Nanobody variants against a bacterial HEPN domain-containing protein

Target, a HEPN domain-containing protein from bacteria: MNDALHNLVREWIEKAESDWKIAWHDIQTDDPTPDMVCFHMQQCVEKYLKAFLVLHQLSFRRTHDIAELIEGCAEVDPEFNTLYQVEADSLSFYGVEIRYPSFIPKPSLADAQRCNQIAQAVRAFGIEKLRQGGMQI

Starting nanobody, numbered sequentially along the chain: EVQLVESGGGLVQAGGSLRLSCAASGFGGRPTLSGWYRQAPGKQRVVVASIGIWESTAYPDSVKGRFTISRDNAKNTVYLQMNSLKPEDTAVYYCAKIYIKNDRLIPHWGQGTQVTVSS

This is the structural model for those sequences.
């Protein structure tokens, strides 16, 4: 039993769930903040992918690039390539620092709803893969 | 290196129409959002149309209903259809394409095309 490893993975999952919770609640309000919803949904997805890499004791760069993280996960389990079918890699845009924010229009409500749909799919997938890897969650 | 070339600007009477084109070439990373911006003399450059990674579009109220952004991915070209033009639309119009490279959003700008709307 790798209690220390599982505790570290659980910490990543808890942070991902915090991002999910904030964004999920905000998008359901009568005046949501779409840019923050998209940001936190990207963060949720990023952290679930990193949690899987940590569980399998693989290193990763400090990055917001969802495609790169999917590639790393797919070296362990090729089923992670199915995340491209829900366009999970498109979320990378919302995790990077905006160098010139005045020239980039904020996401719309429709964009935030799309981010939510993608993150919901990746979250469900990630939870199942972490359970298959021995996490009691 | 990314290169953006705008075309389609010119002189038009109020009420008229123009279609701007922005052809991109070169490699800048993963493409994301594209947009059209304008700068009138003595004013700040402002966005007038954007198109996102999922084809969602956005416009400020000043041009909504008159301007339409579209994209042809096969030609790597972004368009701005401008209808019901007003003298207030007179400006240099720039296209921008934003790329992700090394975890940063990198904007690339064209050199601009002049649009002049006479009364």
């Amino acid at each position: 039993m790798n209690d220390a490893l599982h505790n570290l993975v659980r910490e990543w999952i808890e942070k991902a769930e915090s991002d999910w919770k904030i964004a999920w609640h905000d998008i359901q309000t009568d005046d949501p903040t779409p840019d923050m919803v998209c940001f936190h949904m990207q963060q949720c997805v990023e952290k679930y992918l990193k949690a899987f890499l940590v569980l399998h004791q693989l290193s990763f760069r400090r990055t917001h690039d969802i495609a790169e993280l999917i590639e790393g996960c797919a070296e362990v389990d090729p089923e992670f390539n199915t995340l491209y079918q829900v366009e999970a890699d498109s979320l990378s845009f919302y995790g990077v620092e905006i160098r010139y924010p005045s020239f980039i229009p904020k996401p719309s409500l429709a964009d935030a709803q799309r981010c939510n749909q993608i993150a919901q799919a990746v979250r469900a997938f990630g939870i199942e893969k972490l359970r298959q890897g021995g996490m009691q969650i | 290196e990314v290169q953006l070339v705008e075309s389609g600007g010119g002189l038009v009477q109020a009420g008229g129409s123009l279609r701007l084109s922005c052809a991109a070439s070169g490699f800048g990373g993963r493409p994301t959002l594209s947009g059209w911006y304008r700068q009138a003399p003595g004013k700040q450059r402002v966005v007038v149309a954007s198109i996102g990674i999922w084809e969602s579009t956005a416009y400020p109220d000043s041009v909504k209903g008159r301007f339409t952004i579209s994209r042809d991915n096969a030609k790597n070209t972004v368009y701005l259809q401008m209808n019901s033009l007003k003298p207030e639309d007179t400006a240099v119009y720039y296209c921008a394409k934003i790329y992700i490279k090394n975890d940063r959003l990198i904007p690339h700008w064209g050199q601009g095309t002049q649009v002049t709307v006479s009364s």

All structures and binding outcomes here were inferred from computer predictions, and none was measured.

1. The first round changed the binder from T to I at position 32, S to Q at 50, I to M at 53 and L to M at 105, giving a much looser predicted binder than the parent sequence, here the starting nanobody. In the parent, binder T32, S50 and I53 lay against target F93, P105 and S90 respectively, while binder L105 covered the hydrophobic patch of target F93, V96 and I98. The variant could not be placed reliably, so the loss could not be traced to any one change.

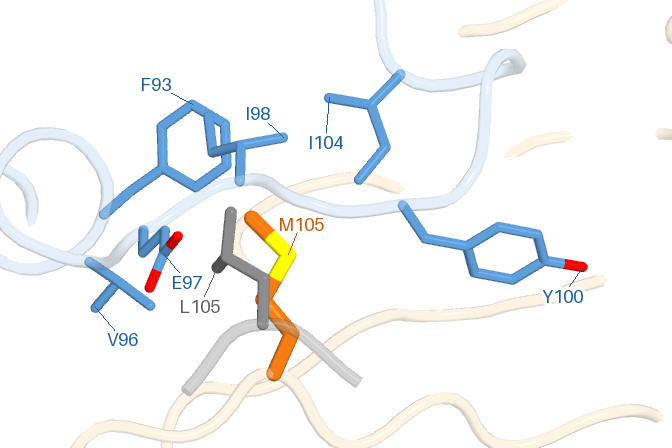
L to M at binder position 105, with the old side chain gray, the new one orange and target residues including F93, V96 and I98 blue. Each close-up shows one of several predicted models, with close polar atoms joined by dashes; the discussion ignores those that don't recur across predictions.

2. With W to N at position 54 and D to Y at 103, predicted affinity sank far below that of the parent sequence. Binder W54, in CDR2, had hydrogen-bonded to target E87 and rested against S90, Y94, D111, R114, C115 and I118. Binder D103, in CDR3, had made a salt bridge with target R61 and hydrogen bonds to T63 and the H64 backbone. No dependable pose emerged, but asparagine lacks the broad ring surface and tyrosine lacks the charge, so both sites may have suffered.

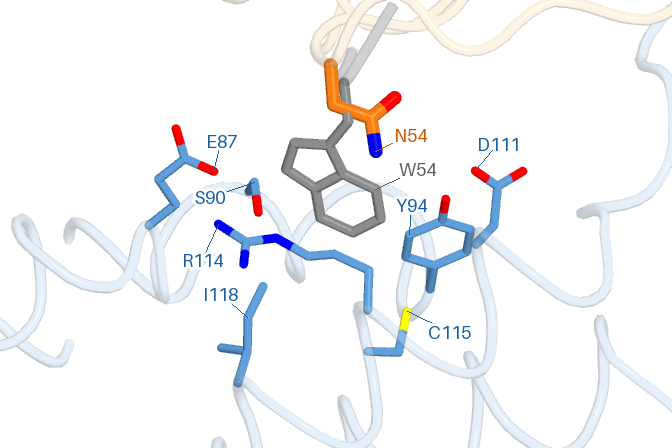
W to N at binder position 54, overlaid on the parent's pose beside target E87, Y94, R114 and I118.

3. The changes were T to E at position 32, I to F at 98 and D to A at 103, and the predicted outcome for binding was a decline. Binder T32 had touched target F93, and binder I98 had touched target F103. The new binding geometry was uncertain. Alanine cannot make the side-chain salt bridge or hydrogen bonds of aspartate, which made position 103 a reasonable suspect.

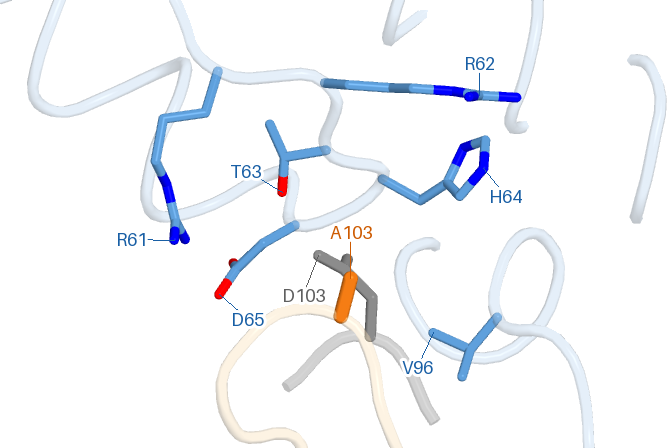
D to A at binder position 103, with target R61, T63 and H64.

4. With S to D at position 56 and R to Y at 104, the binder was predicted to hold the target about as tightly as before. Position 56 traded a hydrogen bond to target D111 for a negative charge beside it, while position 104 only grazed the target with either residue. Binder L105 gained contact with target E97, and binder Y37 lost its packing on target F103. These effects may have been small or offsetting, and the parent sequence was kept.

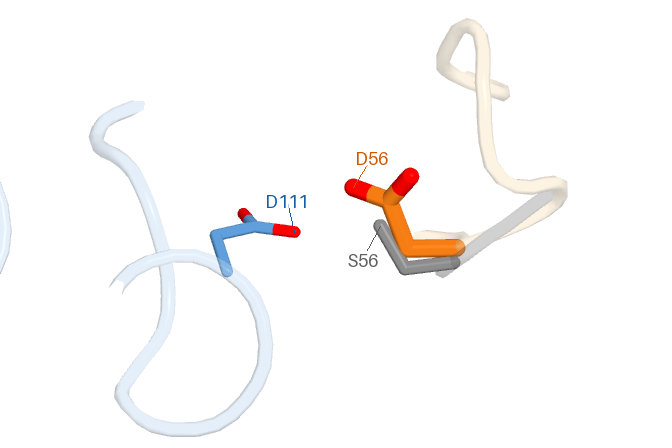
S to D at binder position 56, with target D111.

5. After W to R at position 54, I to Y at 100 and D to V at 103, the modelled complex weakened greatly. Binder I100 had fitted against target S92, F93 and V96, where tyrosine may be too bulky. The variant also gave up the aromatic ring at 54 and the carboxylate at 103. Without a trustworthy pose, these explanations remained inferences.

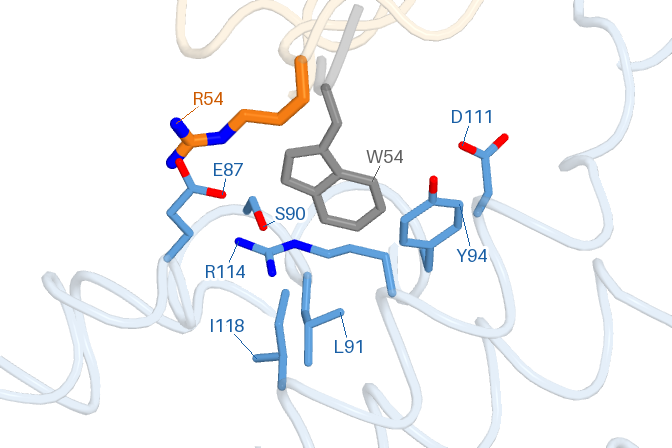
W to R at binder position 54, overlaid on the parent's pose near target E87, Y94, D111 and R114.

6. This round tested W to K at position 54, I to F at 100 and P to W at 107, and the result was a far looser predicted binder than the parent sequence. Binder P107 had rested on target Y100 and F103. The variant's placement was unresolved, but larger rings at binder positions 100 and 107 could have crowded the interface, and a flexible, charged lysine probably replaced tryptophan's flat surface poorly.

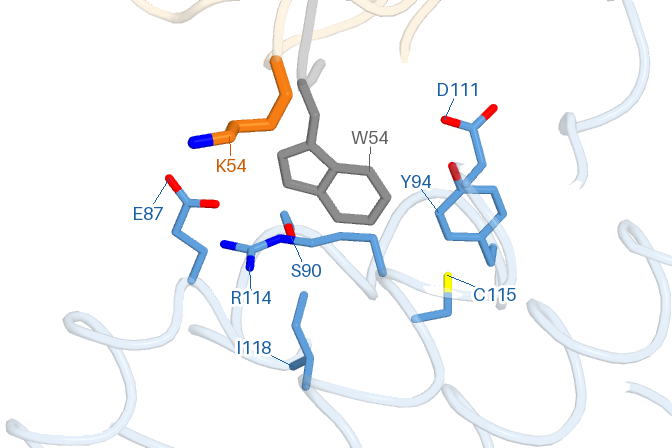
W to K at binder position 54, overlaid on the parent's pose near target Y94, D111, R114 and I118.

7. For the variant with T to I at position 32, L to W at 33 and W to Y at 54, computed affinity fell far below the parent's. Binder L33 had contacted target F93 and P105, and tryptophan may have been too large there. Tyrosine kept position 54 aromatic, though with a hydroxyl to accommodate. No reliable structure was available to separate these possibilities.

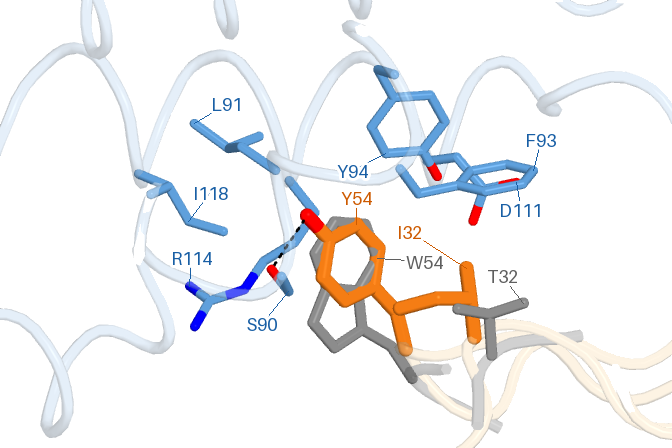
W to Y at binder position 54 and T to I at 32, with target S90, F93, Y94 and R114.

8. The binder received S to W at position 50, W to F at 54, I to L at 100 and N to R at 102, and predicted binding improved. Binder W50 kept the contact with target P105, added packing against target F103 and hydrogen-bonded to its backbone. Binder F54 lost target E87 and C115 but held the rest of the tryptophan's site, suggesting that a nonpolar ring was sufficient. Binder L100 kept the same partners, while R102 came near the like charge of target R61. No change could be credited alone, and all were carried into the new parent sequence.

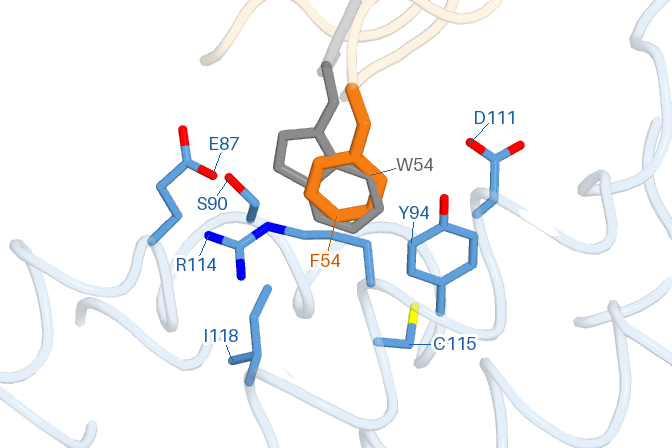
W to F at binder position 54, with target E87, S90, Y94, R114 and I118.

9. With W to L at position 50, I to V at 53 and D to Y at 103, the binder was predicted to bind much less tightly. Binder L50 still touched target F103 and P105 but lost the backbone hydrogen bond, and binder V53 lay against target S90 and F93. Binder Y103 found no stable partner. Losing the polar network with target R61, T63 and H64 was probably the main cost.

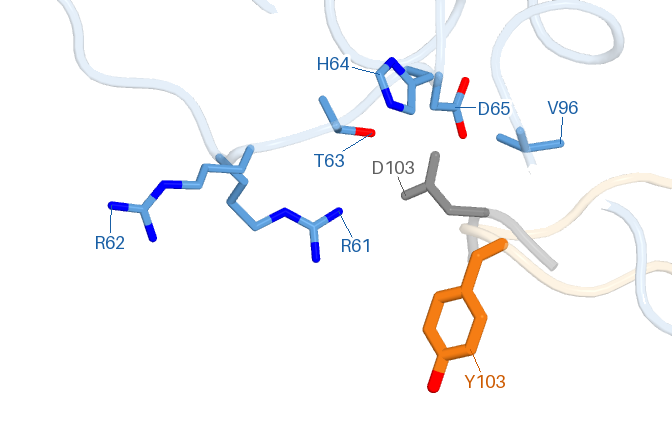
D to Y at binder position 103, with target R61, T63 and H64.

10. Following L to F at position 33, F to W at 54, S to E at 56 and R to Q at 104, the predicted complex weakened sharply. Binder W54 regained its hydrogen bond to target E87 and added one to S90. However, binder F33 lacked leucine's contact with target I104, and binder E56 put a negative charge beside target D111 in place of a hydrogen bond. Aspartate at 56 had been tolerated in round 4, so glutamate's extra length or the ring at 33 may have mattered more than charge alone.

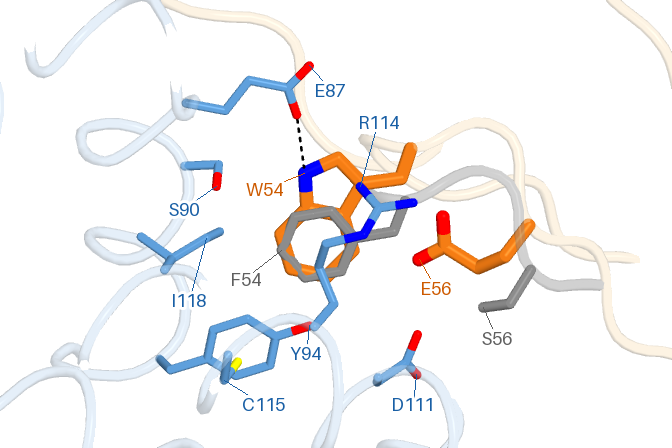
F to W at binder position 54 and S to E at 56, with target E87, S90, Y94 and D111.

11. Next came R to M at position 30 and R to W at 104, which made a looser predicted binder than the parent sequence. Position 30 had no consistent target contact before or after. Binder W104 reached target R99, while binder L33 lost touch with target I104. These small shifts did not clearly explain the decline.

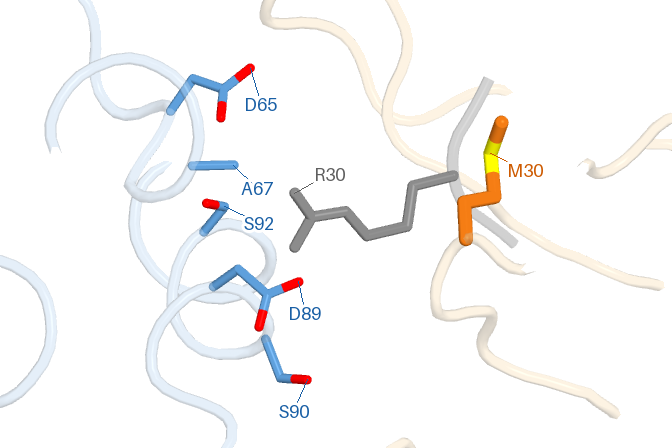
R to M at binder position 30, with target D65, D89, S90 and S92.

12. With L to I at position 33, W to S at 50 and L to I at 100, predicted affinity rose above that of the parent sequence. Binder I33 kept target F93 and I104 and also reached F103. Positions 50 and 100 returned to their starting residues without losing partners, and serine now made the hydrogen bond to the target F103 backbone. Binder P31, E55 and S56 gained contacts with target D89, D111 and P105 respectively, although binder L105 lost target V96. The combination may have seated CDR1 and CDR2 better, and it became the parent sequence.

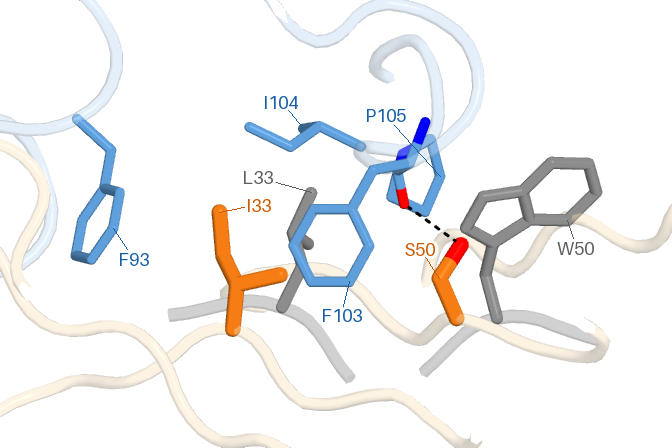
W to S at binder position 50 and L to I at 33, with target F93, F103, I104 and P105.

13. The changes were I to V at position 53 and I to F at 98, and the predicted outcome was an improvement. Binder V53 retained target S90 and F93 and added Y94, so the shorter side chain may have fitted this helix more closely. Binder F98 met target F103 as isoleucine had, now pairing two aromatic rings. Binder D103 also came near the like charge of target E68. Both changes were carried forward, with their separate contributions unknown.

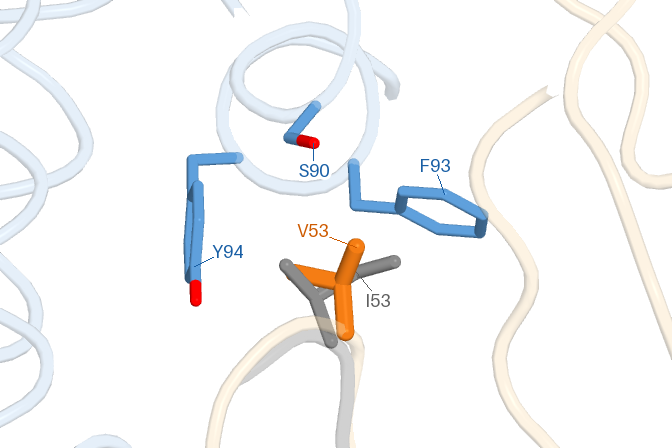
I to V at binder position 53, with target S90, F93 and Y94.

14. With S to G at position 50 and Y to R at 99, the modelled binder held the target far less tightly. Glycine lost serine's hydrogen bond to the target F103 backbone and only brushed F103 and P105. Binder Y99 had merely skimmed target F93, and arginine made no lasting contact. CDR1 also rearranged, with binder R30 forming a salt bridge to target D89 as binder P31 left target D89 and S90. The missing hydroxyl at 50 was a plausible cause, though the tyrosine may also have supported the binder's loops.

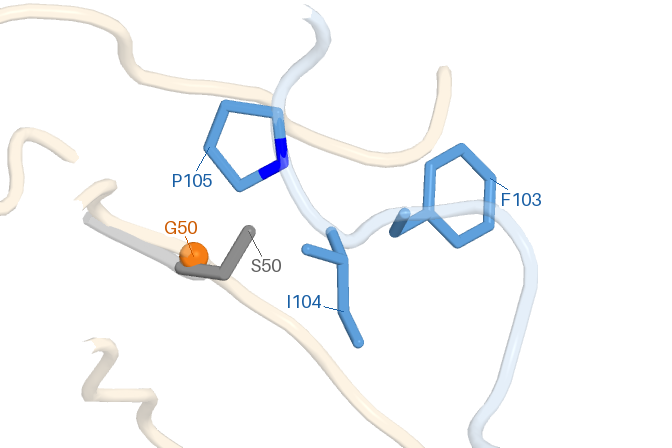
S to G at binder position 50, with target F103, I104 and P105.

15. Owing to S to V at position 50 and V to H at 53, the computed complex weakened greatly. Binder V50 still touched target P105 but had no hydroxyl for the target F103 backbone. Binder H53 gained a hydrogen bond to target E87 while leaving the rings of F93 and Y94. Binder R30 formed a salt bridge with target E87, and binder P31 again lost its packing. The new polar contacts apparently did not make up for the lost fit.

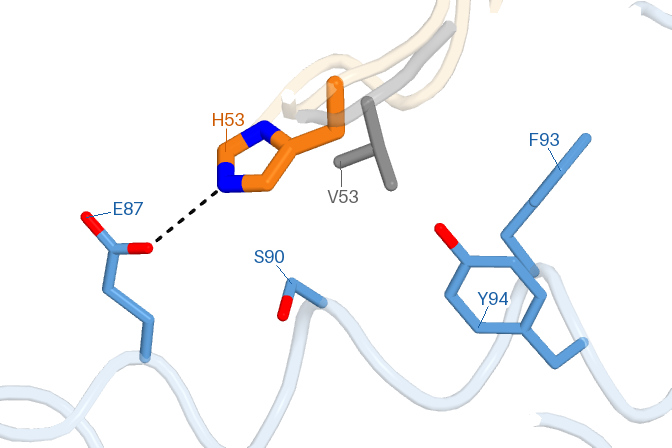
V to H at binder position 53, with target E87, S90, F93 and Y94.

16. This round combined S to R at position 56, A to W at 58, I to Y at 100 and R to D at 102, producing a much looser predicted binder. Binder R56 touched target S108 but lost serine's hydrogen bonds to target D111 and the K106 and S108 backbones. Binder W58 stayed on target P105, and binder Y100 exchanged target V96 for D65. Binder D102 made no steady contact despite the positive charge of target R61, and neighbouring binder D103 lost its salt bridge to that arginine. Disruption of both polar networks probably contributed.

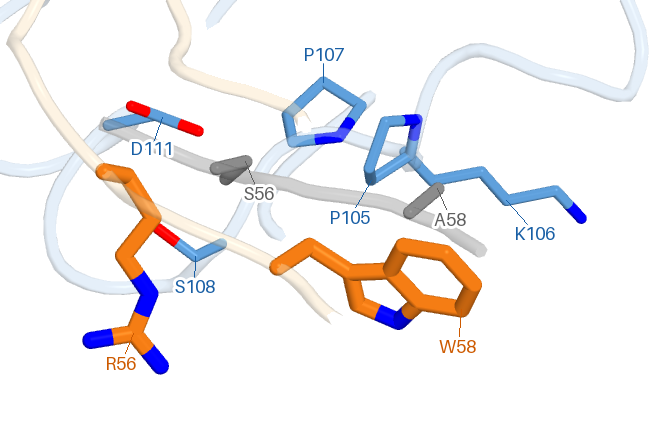
S to R at binder position 56 and A to W at 58, with target P105, K106, S108 and D111.

17. For F to N at position 54 with I to D at 100, predicted affinity dropped far below that of the parent sequence. Binder F54 had lain against target S90, Y94, D111, R114 and I118, and binder I100 against target S92, F93 and V96. The variant had no well-defined pose. Small polar side chains would be expected to cover these surfaces poorly, and burying an unpaired charge is costly.

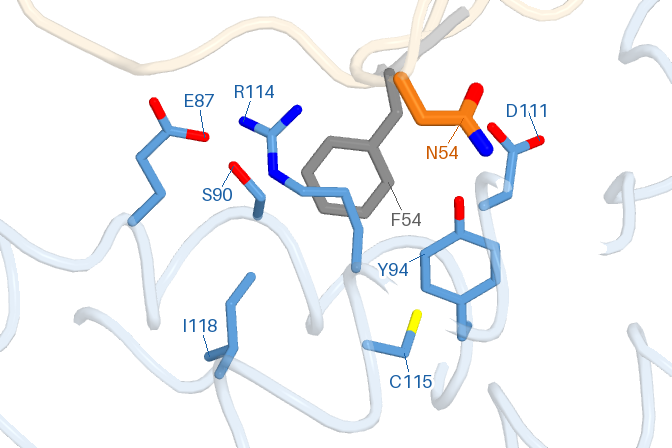
F to N at binder position 54, overlaid on the parent's pose near target S90, Y94, R114 and I118.

The best design was the round 13 variant, predicted to bind far better than the start and modelled with a confident interface. Its net changes were L to I at position 33, I to V at 53, W to F at 54, I to F at 98 and N to R at 102.

Final sequence: EVQLVESGGGLVQAGGSLRLSCAASGFGGRPTISGWYRQAPGKQRVVVASIGVFESTAYPDSVKGRFTISRDNAKNTVYLQMNSLKPEDTAVYYCAKFYIKRDRLIPHWGQGTQVTVSS

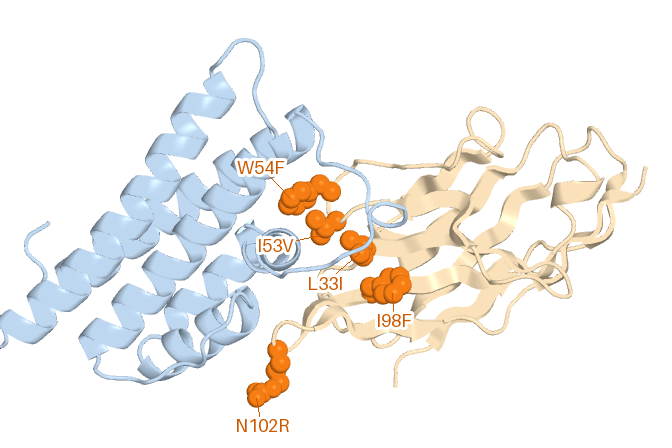
The whole final complex, with the target pale blue, the binder pale orange and side chains that differ from the start as orange spheres.

The predictions favor a binder that covers the target's exposed aromatic residues with closely fitting hydrophobic side chains. Branched aliphatic residues at binder positions 33, 53, 100 and 105 (I, V, I and L) surrounded target F93. Phenylalanine at binder position 54 suited the site formed by target Y94, R114 and I118, and another at 98 met target F103.

Around that core, they favor short polar side chains with specific partners: binder S50 for the target F103 backbone, binder S56 for target D111 and the K106 and S108 backbones, and binder D103 for target R61, T63 and H64. Tryptophan also served at 50, where it made a hydrogen bond to the same backbone.

They disfavor removing the aspartate at binder position 103, losing the hydrogen bond at 50, placing nonaromatic polar residues at 54, or putting rings at 33 or 100. Histidine at 53, long charged residues at 56 and aspartate at 100 also appeared only in variants predicted to be much weaker. Every round combined changes, so each of these single-position preferences remains an inference.